Nineteen changes to a nanobody against an ABM domain-containing protein(Please discard the title above, since it gives away the number of designs. The document starts below.)

Redesigning a nanobody against an ABM domain-containing protein, one design at a time

The target is an ABM domain-containing protein from Alphaproteobacteria; the sequence shown may be one domain of it.

Target sequence: MYARIAEFQSTSKVNCDMIIAFFQNVMIPRNIKNGQLSCEVYRVSETTGFVISSFKNKADATKVMKIMADELNEVKGNTKIKLIEGERIFRIDQ

Starting nanobody, numbered sequentially along the chain: QVQLVESGGGLVQPGRSLRLSCAASGYSVSSFRNAWYRQAPGKQRELVASIFSSGTLKYADSVKGRFTISRDNGKNTVYLQMNSLKPEDTAVYYCNVGLGVYWGQGTQVTVSS

The two are predicted to dock like this:
């Protein structure tokens, strides 16, 4: 199991709303069809949030990144994005 | 609320020109990539032209040299100047922002003799 966390910060509320709408309605549904297992979007403030994505393995995470690379570059035009990712080393459920 | 309203479509003869307008509200047209798409009956919606916030322009090969995308920041409006129209340009034309998220209702362009 492999995860990617994307923190995003937009220059305005309108910008942030538009980026979240793009994630929810375009990017995430396509990524799920292409091997992403799950995705959660979190709003932190009017201009900030983060996305948690899960994959079976690093290869699937890399494949999805390649699919969205051009779109991500366009988003970065008015939104700062920071990425971290890694292997799951522990899980416990309620 | 982001809203896009297209206008300027119509019926024209081959070789003529039309200018489409996309009146935008709820955002500034200078701050985002704006695009024109078109959809002919029975076909998938296709990208026609884009104007990026930087002012960079991109066109589909089928319209290069004939169509020009532009914007007026004072009127918050995006334009598509369509010259040398061909029957193959017949479609509903849609304005778009947000990388496919927000769409206008479309304006019909029909090119026939």

The structures and outcomes described here were all computed by a structure prediction model, and none was measured.

The first design made one change, F32→D, in CDR1 of the binder. It ranked lower than the parent, the starting nanobody, which therefore stayed in place. Neither version had a pose reliable enough to read contacts from. The likeliest reason is that a negative charge is a poor substitute for a greasy aromatic ring.

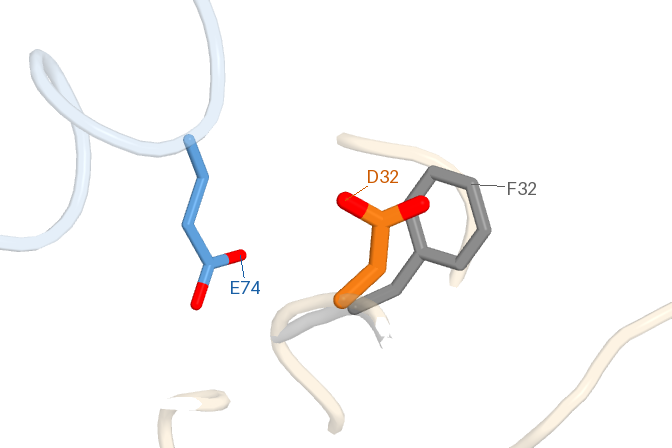
Close-up of F32→D in the binder, old side chain gray and new one orange, with target residue E74 in blue. These views use one predicted model apiece and draw its polar contacts as dashes; only those that persist from model to model count as bonds in the text.

Next came L99→Y in CDR3, which swapped a branched aliphatic side chain for a larger aromatic one. It ranked level with the parent and was not carried forward. Again there was no dependable pose, so the contacts cannot say why the extra ring made no difference.

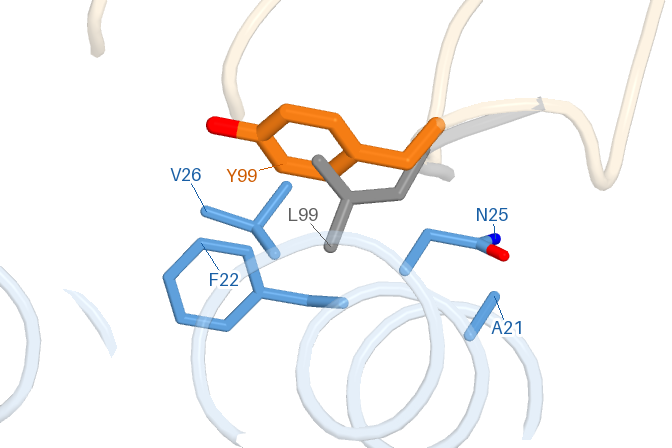
Close-up of L99→Y, with target residues A21, F22, N25 and V26.

F32→L returned to the CDR1 phenylalanine, this time keeping the position greasy but removing the ring. The change was predicted to be harmful, and the parent stayed. With no trustworthy contacts on either side, the cautious inference is that greasiness alone is not enough here and that the flat aromatic ring matters.

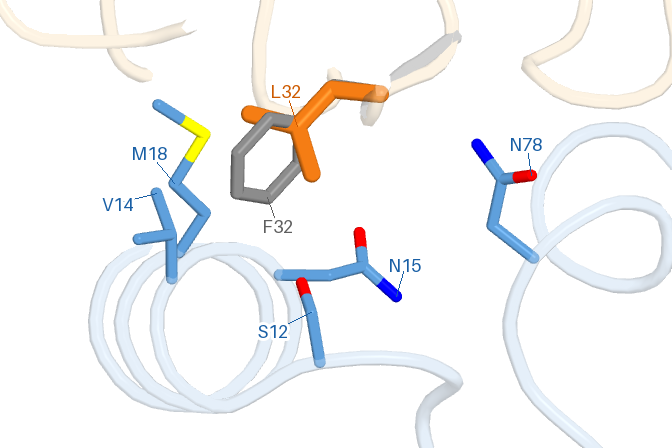
Close-up of F32→L, with target residues S12, V14, N15, M18 and N78.

The following design paired two CDR1 changes, Y27→S and R33→H. Together they were predicted to be harmless, with no gain to carry forward. One removed an aromatic ring and the other a full positive charge. Because they were made together and no pose was clear, neither can be judged separately: both may be neutral, or one may have offset the other.

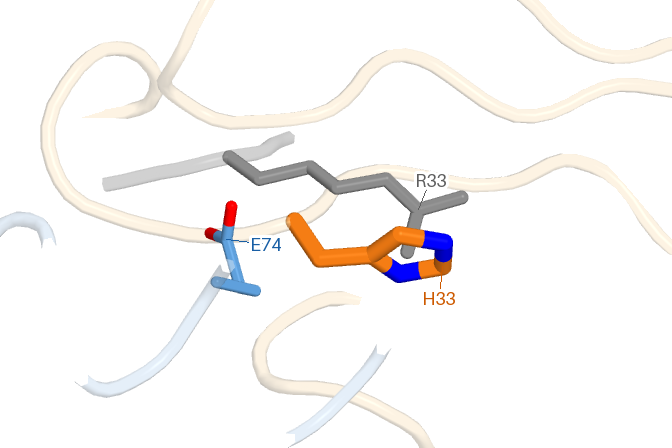
Close-up of R33→H, with target residue E74.

F32→Y kept the aromatic ring in CDR1 and added a hydroxyl group. Predicted affinity was lower, so the parent kept its phenylalanine. The contacts were too uncertain to explain this, but a ring with a polar group at its tip may be less at home in greasy surroundings than a plain one.

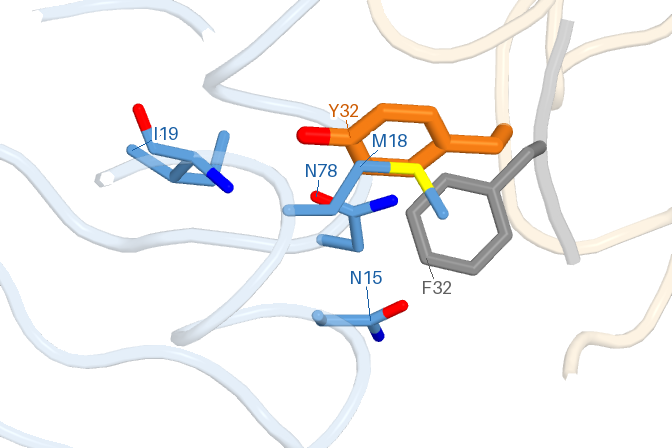
Close-up of F32→Y, with target residues N15, M18, I19 and N78.

Another pair followed: S31→G in CDR1 and F52→L in CDR2. The design ranked about the same as the parent, which was retained. The first change removed a small polar side chain and the second traded an aromatic ring for an aliphatic group. No contacts could be read with confidence, and the separate effects remain unknown.

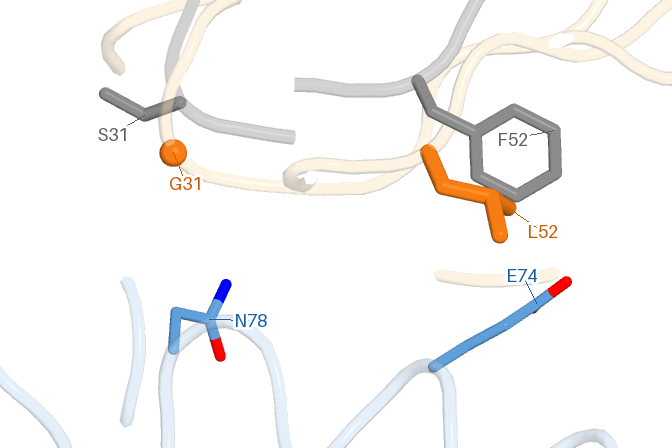
Close-up of S31→G and F52→L, with target residues E74 and N78.

Y102→F, near the end of CDR3, removed just one hydroxyl group. Even so, it was predicted to impair binding, and the parent stayed. The result suggests that the tyrosine's polar group is useful, whether to the target or to the shape of the loop. The uncertain pose cannot tell these apart.

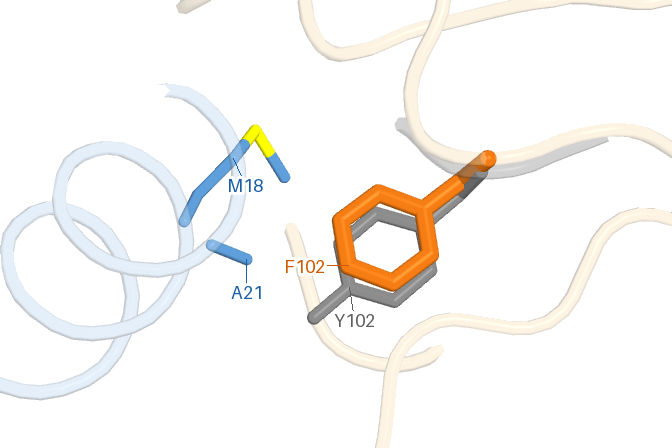
Close-up of Y102→F, with target residues M18 and A21.

G100→D placed an acidic side chain in the middle of CDR3, where there had been none. This design ranked lower and was dropped. No contact was modelled reliably before or after. Glycine is the smallest and most flexible residue, so added bulk and charge may have disturbed the loop.

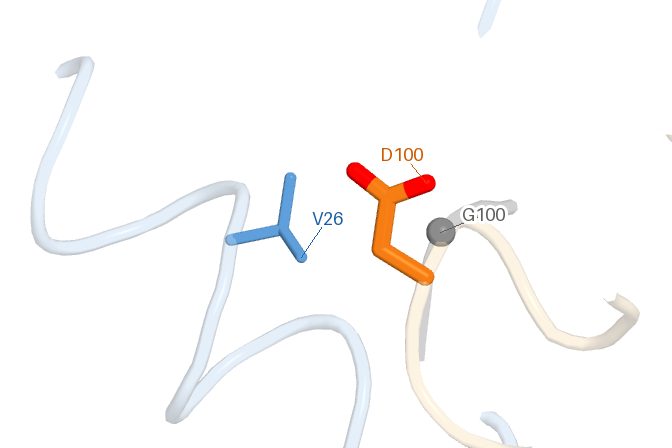
Close-up of G100→D, with target residue V26.

L99→K exchanged a greasy CDR3 side chain for a long, positively charged one. Predicted affinity was lower, and the parent was unchanged. The acidic E71 and E74 on the target might seem to invite a lysine, but no dependable contact with either appeared. The cost of placing a charge here probably outweighed any attraction.

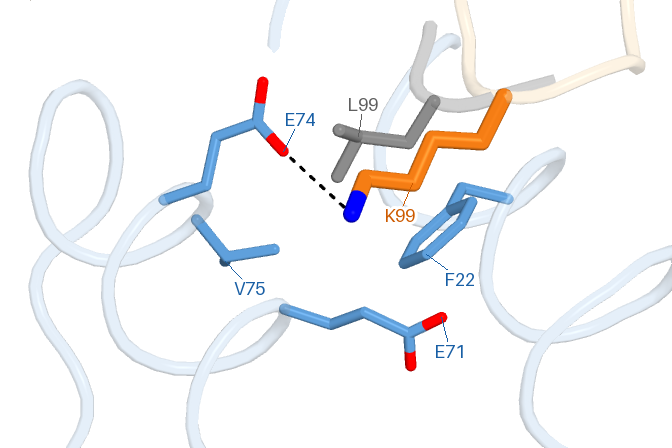
Close-up of L99→K, with target residues F22, E71, E74 and V75.

G98→T gave CDR3 a small, partly polar side chain where glycine had offered none. The change was predicted to be harmless, ranking level with the parent, which stayed. Glycine had no reliable contact, while the threonine was modelled against the target's M18 and F22. Its small size may have limited what that new contact was worth.

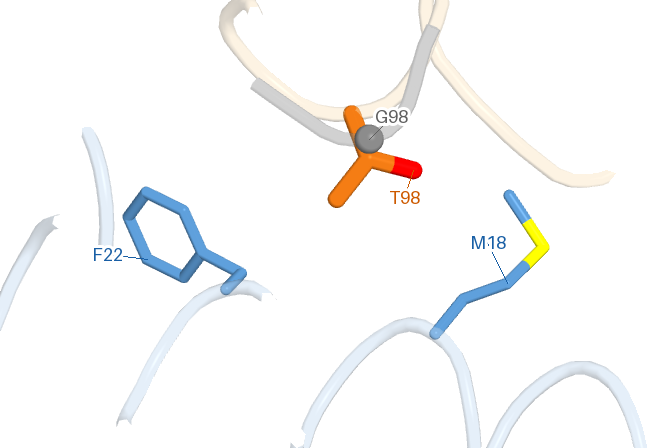
Close-up of G98→T, with target residues M18 and F22.

Y27→F, in CDR1, took away a hydroxyl but left the ring. It ranked about the same as the parent and was not adopted. Neither residue had a contact that could be trusted. The simplest reading is that this hydroxyl, unlike the one on Y102, contributes little.

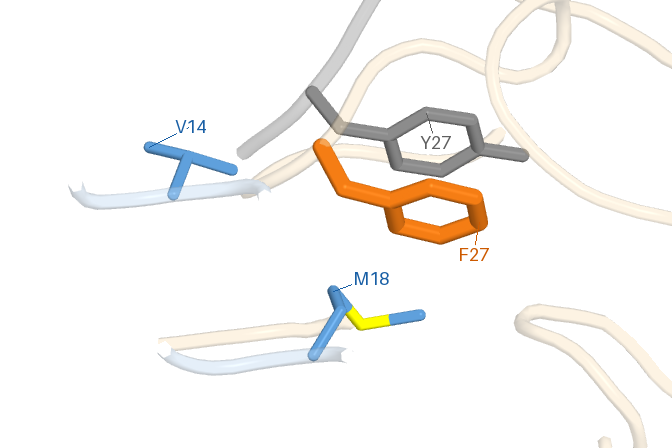
Close-up of Y27→F, with target residues V14 and M18.

Two CDR3 changes were then combined: L99→Q and Y102→R. The pair was predicted to impair binding, and the parent held its place. A greasy side chain became polar, and an aromatic one became positively charged. No pose was clear enough to divide the blame, though Y102 had already tolerated a much milder change poorly.

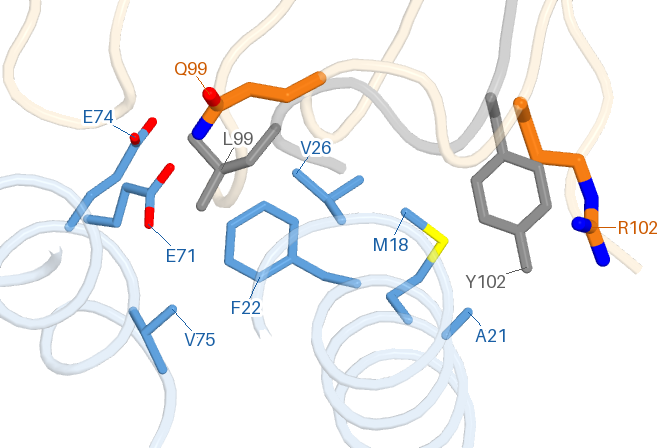
Close-up of L99→Q and Y102→R, with target residues M18, A21, F22, V26, E71, E74 and V75.

The next design also changed CDR3 twice, with G98→F and V101→A. It ranked far higher and became the new parent. Where no reliable pose had existed, F98 now lay against the target's F22, E74 and V75. A101 sat against A21 and F22, and its backbone formed a hydrogen bond to N25. A large ring beside a small residue seems to suit this greasy patch, but the two changes arrived together, so the gain cannot be assigned to either.

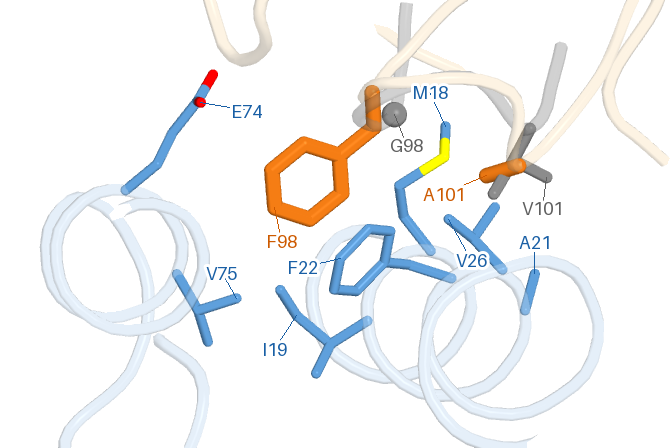
Close-up of V101→A and G98→F, with target residues M18, I19, A21, F22, V26, E74 and V75.

R33→H, already seen as half of a pair, was now made alone on the new parent. Predicted affinity was lower, and the arginine stayed. R33 had formed a salt bridge with the target's E74. H33 still rested against E74 and gained a backbone hydrogen bond to it, while S53 gained a hydrogen bond and L99 a contact there, but F52 lost its own. The loss of the salt bridge is the likely cost.

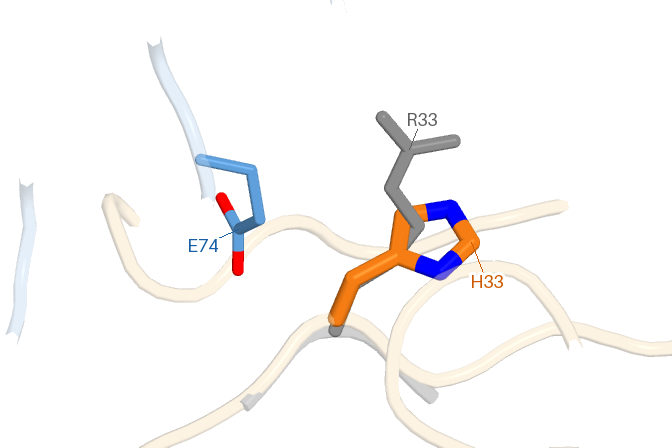
Close-up of R33→H, with target residue E74.

F98→N tested the newly introduced CDR3 ring on its own. The design ranked far lower, so F98 stayed. The phenylalanine's contacts with F22, E74 and V75 disappeared. In their place, the asparagine side chain made a hydrogen bond to the backbone of M18 and sat against that residue, while L99 moved against E74. One polar bond apparently could not replace the greasy area that the ring had covered.

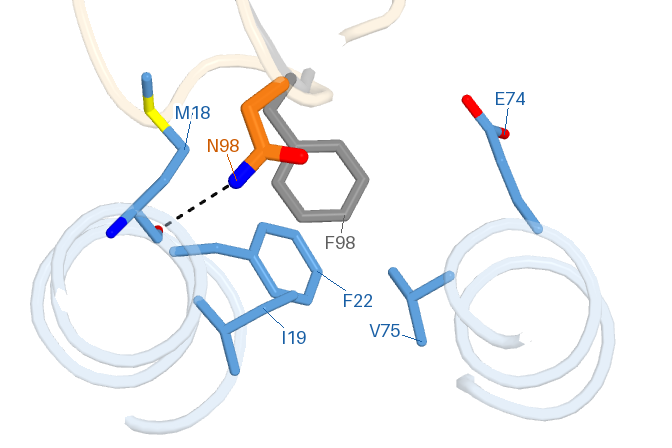
Close-up of F98→N, with target residues M18, I19, F22, E74 and V75.

S53→I, in CDR2, replaced a small polar side chain with a larger greasy one. It was predicted to improve binding and became the new parent. The serine had no lasting contact with the target, and the isoleucine only grazed E74. Elsewhere, F32 picked up a contact with V75. These modest shifts do not fully account for the gain.

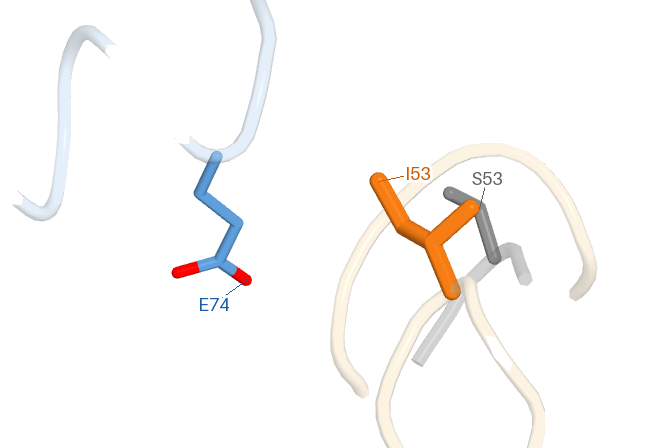
Close-up of S53→I, with target residue E74.

Y27→R put a long, positively charged side chain at the start of CDR1. Predicted affinity was far lower, and the parent kept its tyrosine. Y27 had rested against the target's M18, whereas the arginine had no contact that could be trusted. A charged group is probably a poor partner for a greasy methionine.

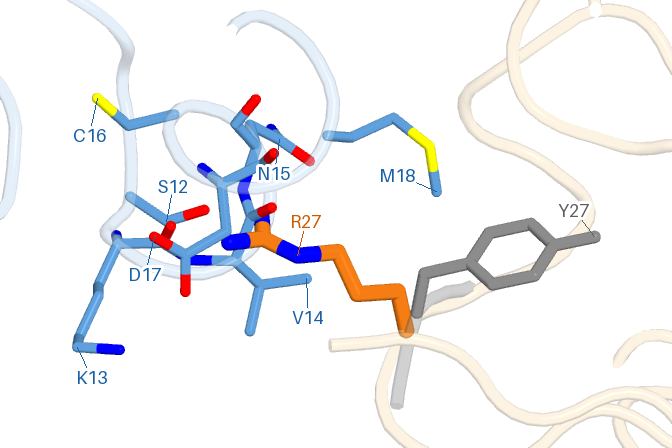
Close-up of Y27→R, with the variant laid onto the earlier design's pose and target residues S12, K13, V14, N15, C16, D17 and M18.

L99→G stripped the side chain from this CDR3 position altogether. The design ranked higher and became the new parent. That is not what the contacts would suggest: L99 had lain against F22 and E71, while G99 made only a slight contact with V26. Perhaps the smaller, more flexible residue let the loop settle better, but the contacts do not show it.

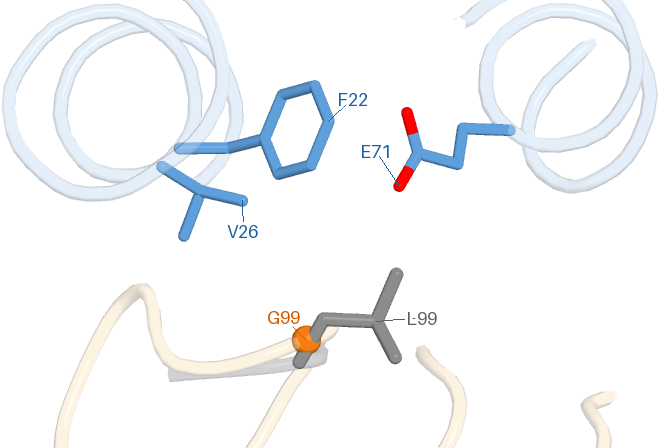
Close-up of L99→G, with target residues F22, V26 and E71.

G26→D and S31→V were made together in CDR1. The pair was predicted to be very harmful, and the parent was kept. D26 touched V14 only lightly, just as G26 had. S31 lost its backbone hydrogen bond to N78, leaving V31 with faint contacts to N15 and N78. F32 also lost V75 and F52 lost E74, while V2 gained M18 and F98 gained E74. The lost hydrogen bond may have contributed, but the two changes cannot be separated.

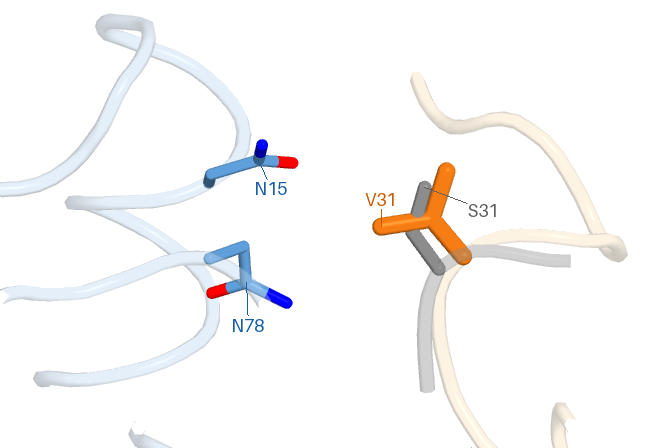
Close-up of S31→V, with target residues N15 and N78.

That leaves the L99→G design as the best overall, ranked far above the starting nanobody. It carries four changes: S53→I, G98→F, L99→G and V101→A.

Final design: QVQLVESGGGLVQPGRSLRLSCAASGYSVSSFRNAWYRQAPGKQRELVASIFISGTLKYADSVKGRFTISRDNGKNTVYLQMNSLKPEDTAVYYCNVFGGAYWGQGTQVTVSS

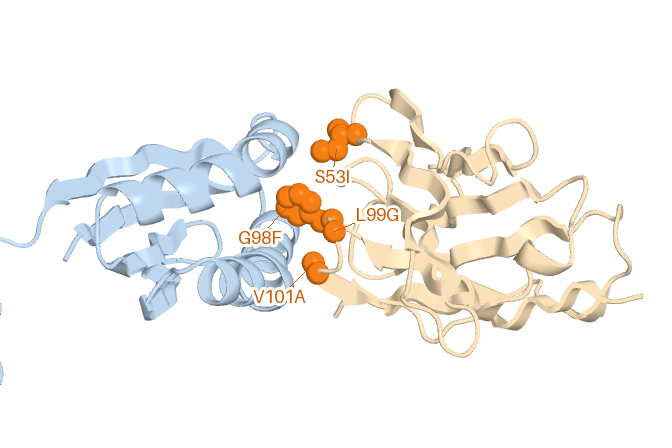
The whole final complex, with the target in pale blue, the binder in pale orange, and the side chains that differ from the start as orange spheres.

What does this target want from a binder? The predictions favor a mostly greasy, aromatic surface placed against its helices, with one well-matched charge. In the final model, F32 lies against N15, M18, V75 and N78, and it should stay phenylalanine: aspartate, leucine and tyrosine all ranked lower. F98 covers F22, E71 and V75, and replacing it with asparagine was very costly. A101 fits against A21 and F22 and bonds to N25 through its backbone, though alanine was only ever tested alongside F98.

Y102 meets M18 and A21 and is best left as tyrosine, since even phenylalanine ranked lower. At position 27, beside M18, tyrosine and phenylalanine ranked alike, while arginine was strongly disfavored. R33 is where a positive charge belongs, paired with E74; histidine alone ranked lower there. F52 also lies against E74, and V97 against M18, but neither was tested on its own.

The rest of the advice is less certain. Isoleucine at 53 and glycine at 99 were both favored, for reasons the contacts only partly reveal. S31 offers a backbone hydrogen bond to N78 and is probably worth keeping, although valine there was tried only together with G26→D. The predictions advise against charges at 27, 32, 99 and 100, and against giving up the ring at 98 for a small polar group.